The target was a PucR family transcriptional regulator from Actinomycetes, possibly a single domain of it.

Target sequence: MPERVPGAVLGTAPAVPWTRLAEGVRQARLAAEHGRTSGAPVASFADLAGRGLSALLDPETTGAFAEAALAPLVAADRTGPGDLVESLRVWLAAHGQWEPAAARLGVHRHTLRKRIRRAEDLLGRDLDSPGVRAELWLALHPPS

Starting nanobody, numbered sequentially: EVQLVESGGGLVQAGGSLRLSCVASGITIDDGRMAWYRQPPGNERDWVATIEDDDTTYADSVKGRFTVSRDNAKNTLYLQMNSLEPEDTATYYCWDFKHQIWGQGTLVTVSS

Modelled complex:
């Protein structure tokens, strides 16, 4: 990685070496902790980061979270039209934008809004919350 | 401090009626999306009814028997429960989607 020089720097902004070193030590510690808990050898934190945040999460705990978080939607989909989980996934992928998500699903905007409000009712969560959206995104995309 | 406080629960015979109240303090509930949930003994919390503006929606199990409404002057959400059945026995909670807060619940017991 390009190194920053301590103190004032004219022109381009080279990396600050000791800031990079401190980050490297923390990243190495996290990779070692992940390797011990997962039982898989991990050579560096760069390997973990390249696989995304979900690779840093404990799969058993994340799987249990996903099951609990989505259970009301999965249950409703079994007894109804079967469209709530997929509608939620597509809507989140479209950044909560009604028209692009509705177009992807092949439905009118009003139909999609009813489905997402139904999902809110079943989940007891506010889907306009960025934190809730992030949690549900992780639940819908569990690590393999 | 924002709080929701449910009241109006109690023991009632099957076929009877109860009206639950959820009084909000620290927030205004005008036009907000709010809901009632219930947790039967030993079971998970189930959705009952939602109100947003003048629109109301209900779980199939309570449709036609329960009515959700609100009184903006009293900052209070209501659940009118008619034709109660033993299966309606639960602790009832109100929920405010915007502020993401629950009340403490009020117990409804429906005897045969």

Nothing was measured: every structure and every effect on binding is a model's prediction.

The first candidate combined D54T in CDR2 with F97N in CDR3. The binder's Asp54 had no stable contact, while Phe97 lay against the target's Glu120 and Arg125. The change seemed to hurt predicted binding. No reliable pose emerged, perhaps because a small, polar asparagine could not cover the same surface as the ring.

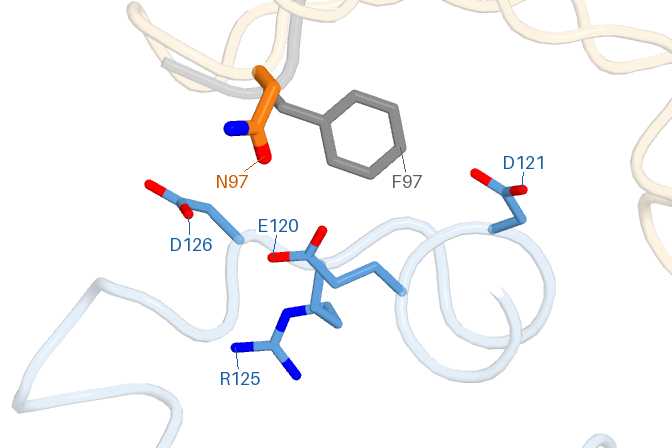
F97N overlaid on the earlier pose near target Glu120 and Arg125, with the old side chain gray, the new one orange and target residues blue. Dashes in these pictures mark polar contacts in a single prediction; some don't hold up in repeat predictions, and the text doesn't count them.

T50R and W95D replaced a CDR2 threonine that hydrogen-bonded to the target's Asp121 and a CDR3 tryptophan resting on its Gly124. Once both were in the sequence, expected affinity was lower. The complex could not be placed with confidence. Arginine may have crowded Asp121, or aspartate may have suited the exposed backbone at Gly124 poorly.

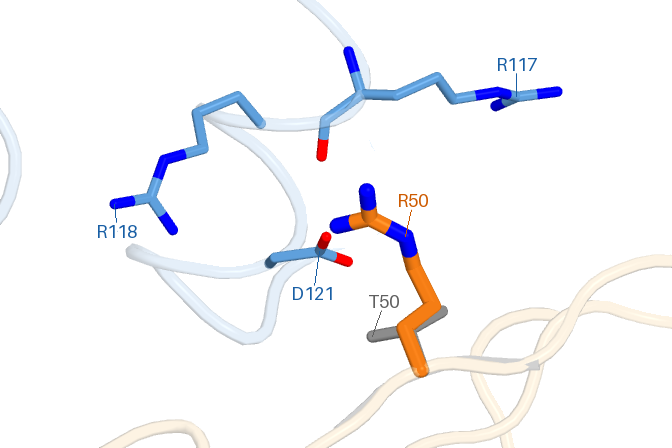
T50R overlaid on the earlier pose near target Arg117, Arg118 and Asp121.

Next came R33E and T57H. In CDR1, Arg33 formed salt bridges with the target's Glu120 and Asp121 and hydrogen-bonded to its Arg117 backbone; Thr57 in CDR2 only grazed Asp121. I'd call the pair a predicted loser for binding. The pose became uncertain, plausibly because Glu33 would face acids that repel it.

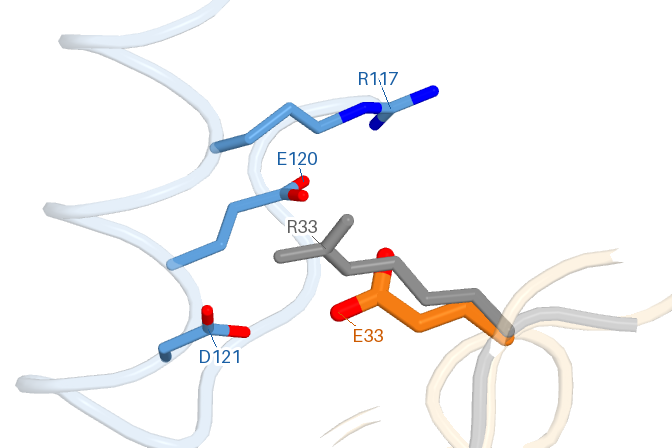
R33E overlaid on the earlier pose near target Arg117, Glu120 and Asp121.

F97N returned with K98H, removing the ring from the target's Glu120 and Arg125 and a lysine that brushed its Asp126. With these swaps, modelled binding weakened. Again there was no dependable pose. Both Asn97 candidates had lost the same packing, though neither tested that swap alone.

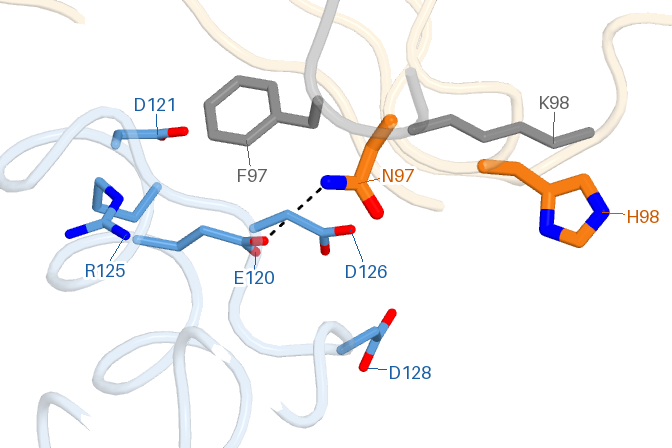
F97N and K98H near target Glu120, Arg125 and Asp126.

E52H alone replaced the CDR2 glutamate that formed a salt bridge with the target's Arg117. The change appeared to hurt predicted binding. The model settled on no clear arrangement, suggesting that a mostly neutral histidine could not replace the charge pair.

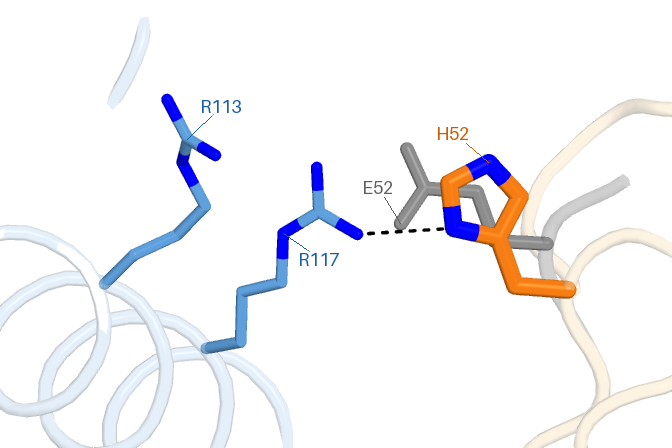
E52H near target Arg113 and Arg117.

W95I and F97G removed the CDR3 rings that covered the target's Gly124, Glu120 and Arg125. With both in the sequence, computed affinity was lower. No convincing complex formed. The smaller residues probably left too little packing surface, and glycine may also have loosened the loop.

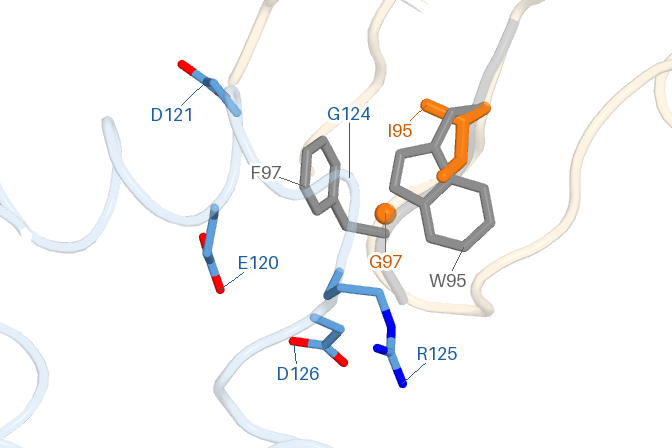
W95I and F97G overlaid on the earlier pose near target Glu120, Gly124 and Arg125.

R33Y and F97Y put tyrosines in place of the arginine bridging the target's Glu120 and Asp121 and the phenylalanine against its Glu120 and Arg125. I'd count this candidate a loser for predicted binding. Its placement was unresolved. Losing the positive charge was a plausible cause, although the added hydroxyl at 97 could also have mattered.

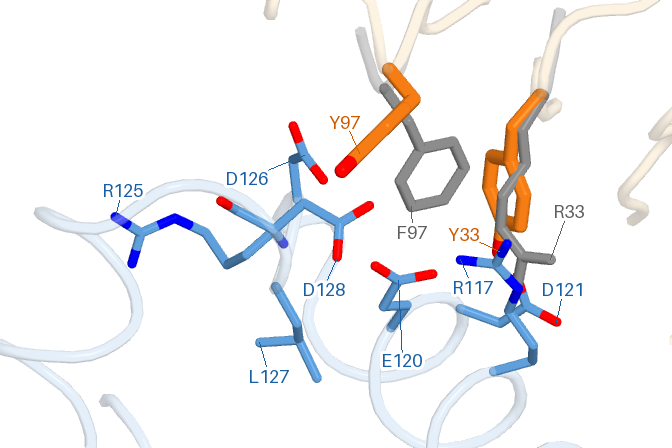
R33Y and F97Y overlaid on the earlier pose near target Arg117, Glu120, Asp121 and Arg125.

D31G and T57R changed a CDR1 aspartate with no lasting contact and the threonine at the edge of the target's Asp121. With them, predicted binding improved greatly, and this candidate became the current lead. Arg57 formed a salt bridge with Asp121 and lay against the target's Arg117 despite their like charges. The binder's Trp47 gained packing on Arg118 and its Phe97 on Gly124, while Arg33 and Gln100 lost some packing. The new bridge may have helped, but Gly31, though it made no steady contact, could have reshaped CDR1 or eased repulsion from the acidic site.

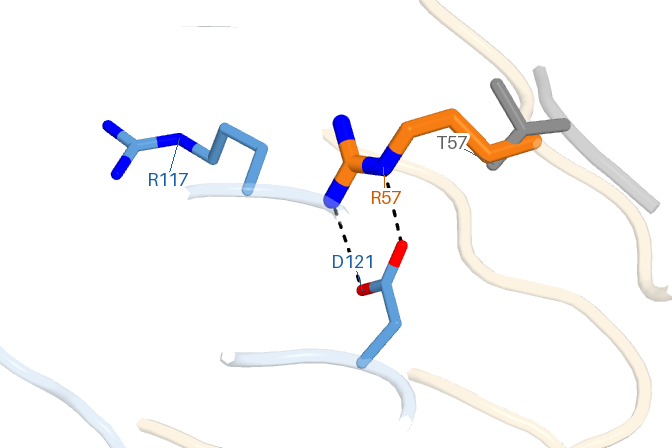
T57R near target Arg117 and Asp121.

R33Y was then paired with F97M. In the current lead, Arg33 bridged the target's Glu120 and Asp126, and Phe97 covered its Glu120, Gly124, Arg125 and Asp126. The change seemed to hurt modelled binding badly. No trustworthy pose remained, probably because tyrosine lacked the charge, methionine lacked the flat face, or both.

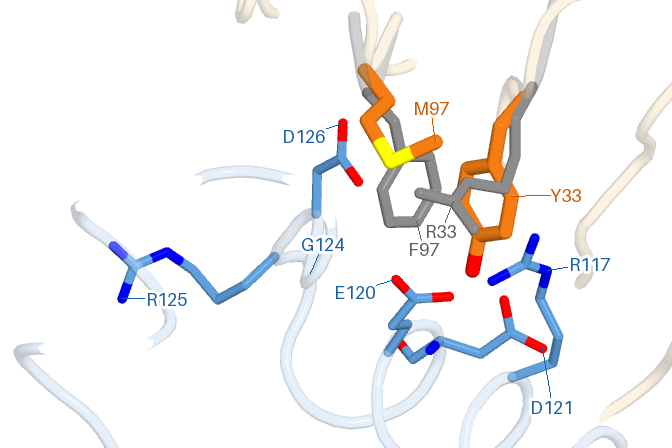
R33Y and F97M overlaid on the earlier pose near target Glu120, Gly124, Arg125 and Asp126.

T50I and F97L replaced the threonine hydrogen-bonded to the target's Asp121 and the ring spanning its Glu120 and neighboring loop. Once they were in, expected affinity was far lower. The binding geometry became uncertain. Isoleucine could not donate the hydrogen bond, and leucine offered less surface, so hydrophobic character alone was apparently insufficient.

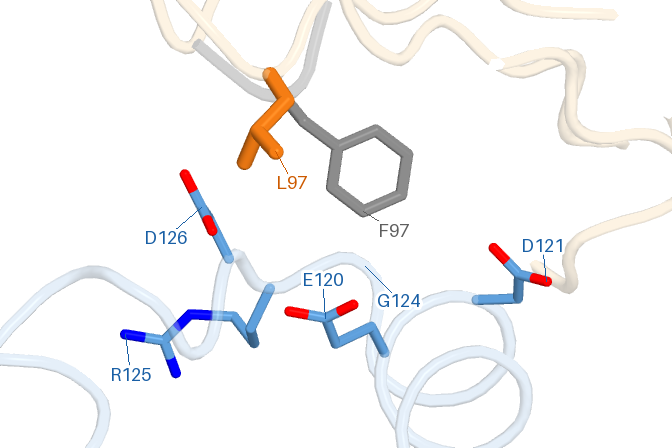
F97L overlaid on the earlier pose near target Glu120, Gly124, Arg125 and Asp126.

Q100P changed a CDR3 glutamine that by now only skimmed the target's Asp126. I'd call it a predicted winner for binding, and it became the current lead. Pro100 made no stable contact, but the binder's Lys98 gained a salt bridge with Asp126, while Trp95 lost packing on Gly124 and Phe97 on Glu120. Proline restricts the backbone, so it may have held the loop in a more useful shape.

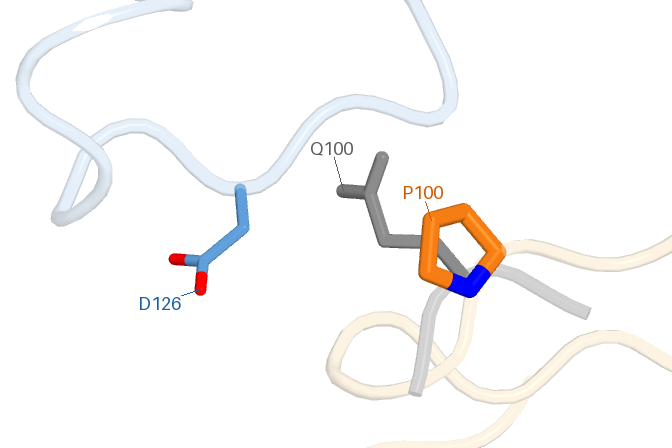
Q100P near target Asp126.

G32L and E52R replaced a CDR1 glycine without steady contacts and the glutamate paired with the target's Arg117. With this pair, computed binding weakened. Leu32 found no partner, Arg52 sat near Arg117 with no salt bridge to offset the repulsion, and the binder's Tyr37 lost packing on Gly124. With Arg57 also nearby, positive charge may have been too concentrated, or leucine may have distorted CDR1.

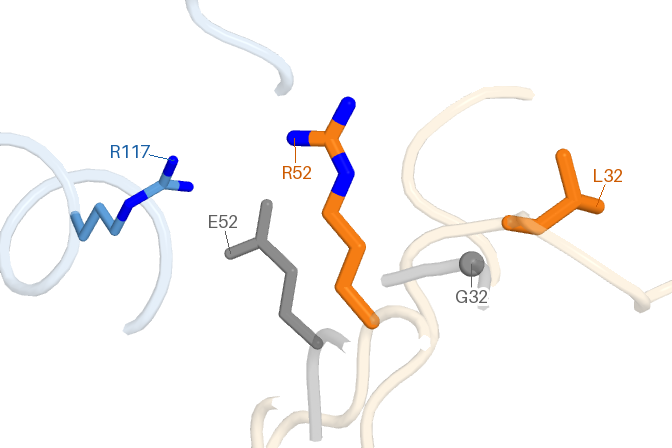
G32L and E52R near target Arg117.

E52D and R57D shortened the acid paired with the target's Arg117 and reversed the charge paired with its Asp121. The change appeared to hurt predicted binding. Asp52 lost steady contact, and Asp57 bridged to the target's Arg118 but sat close to Asp121. The binder's Arg33 shifted from Asp126 back toward Asp121 and Arg117. The new contacts probably failed to offset the short reach at 52 and the repulsion at 57.

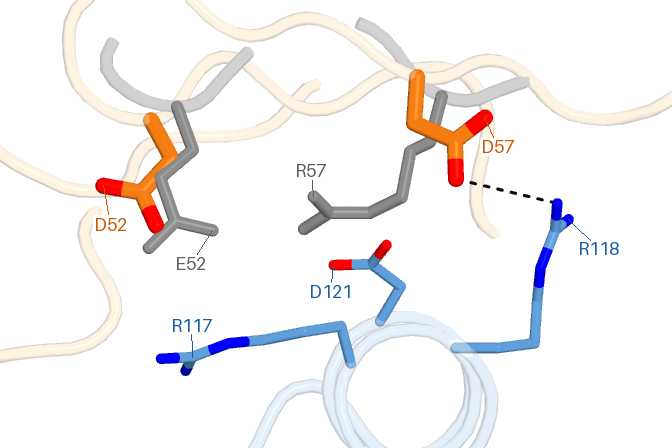
E52D and R57D near target Arg117, Arg118 and Asp121.

E52D was also combined with F97Y, altering the partner of the target's Arg117 and the ring on its Gly124, Arg125 and Asp126. Once both were present, modelled affinity was far lower. No credible pose was found. Asp52 had allowed one in the previous candidate, which cast suspicion on the tyrosine hydroxyl, although position 57 differed too.

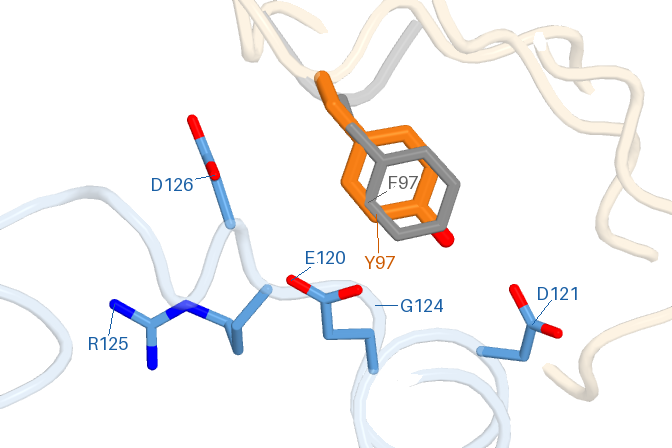
F97Y near target Gly124, Arg125 and Asp126.

E52R and R57T replaced the glutamate bridging the target's Arg117 and the arginine bridging its Asp121. I'd call the pair a winner for predicted binding, and it became the current lead. Arg52 now formed salt bridges with Glu120 and Asp121, packed against Arg117 and hydrogen-bonded to its backbone, while the restored Thr57 hydrogen-bonded to Asp121. The binder's Asp54 and Asp55 took over pairing with Arg117, and its Arg33 reached Asp128, though Lys98 lost its bridge. Arg52 may have needed Arg57 gone to reach the acids, but the earlier Arg52 candidate also carried Leu32, so this remained an inference.

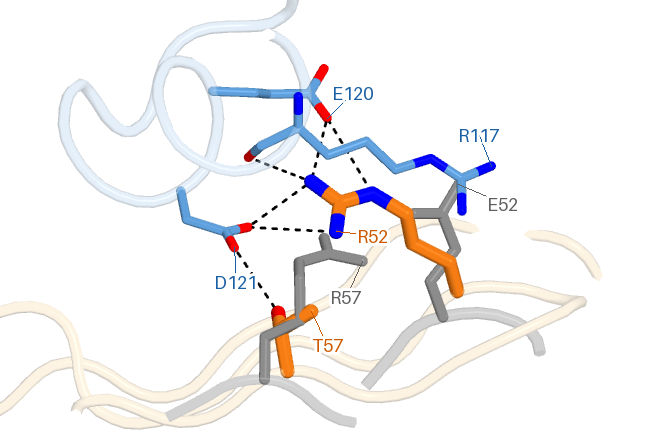
E52R and R57T near target Arg117, Glu120 and Asp121.

R52D alone reversed the charge of the residue engaging the target's Arg117, Glu120 and Asp121. With it, predicted binding weakened sharply. Asp52 made only glancing contact with Arg117. The binder's Arg33 moved toward Arg117 and gave up Asp126 and Asp128, and Trp47 lost Arg118. A long, positive side chain at 52 seemed both to satisfy the helix acids and to free Arg33 for the loop.

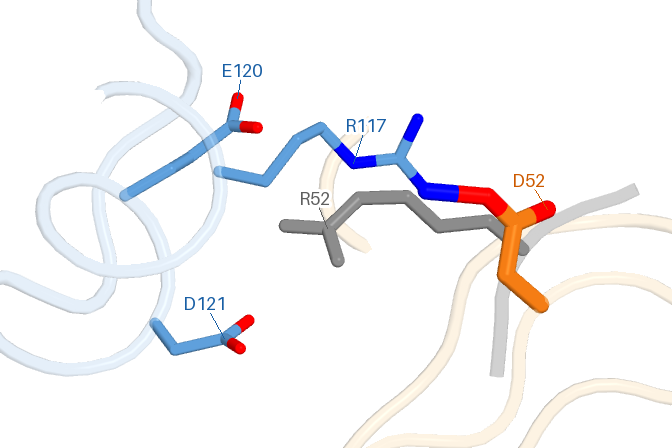
R52D near target Arg117, Glu120 and Asp121.

The best design overall carried D31G, E52R and Q100P, with position 57 back to threonine. Its predicted binding was far better than the start's, and its interface was modelled with confidence.

Final sequence: EVQLVESGGGLVQAGGSLRLSCVASGITIDGGRMAWYRQPPGNERDWVATIRDDDTTYADSVKGRFTVSRDNAKNTLYLQMNSLEPEDTATYYCWDFKHPIWGQGTLVTVSS

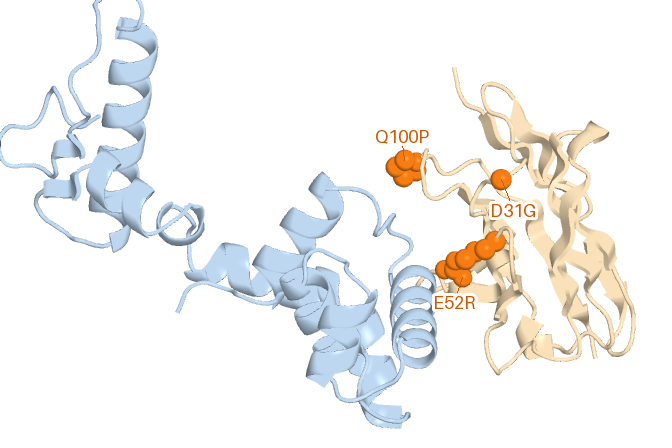
The final complex, with the target pale blue, the binder pale orange and the changed side chains as orange spheres.

The predictions favored long, positive side chains facing this target's acids: binder Arg52 for Glu120 and Asp121 on the helix, and Arg33 for Glu120 and the loop's Asp126 and Asp128. They also favored hydrogen-bonding groups around Asp121, supplied by Thr50, Thr57 and Tyr37, and acids at 54 and 55 to pair with the target's Arg117. Aromatic residues completed the interface, with Trp47 against Arg118 and Asp121, Trp95 hydrogen-bonded to the Gly124 backbone, and Phe97 across Glu120 and the loop. Proline at 100 helped, apparently indirectly, while the contribution of Gly31 was never isolated.

The predictions argued against aspartate or histidine at binder position 52 and, less firmly, against arginines at both 52 and 57. Every candidate that replaced Arg33, Thr50, Trp95 or Phe97 also fared worse, so these were best kept, although each was only ever changed alongside another residue.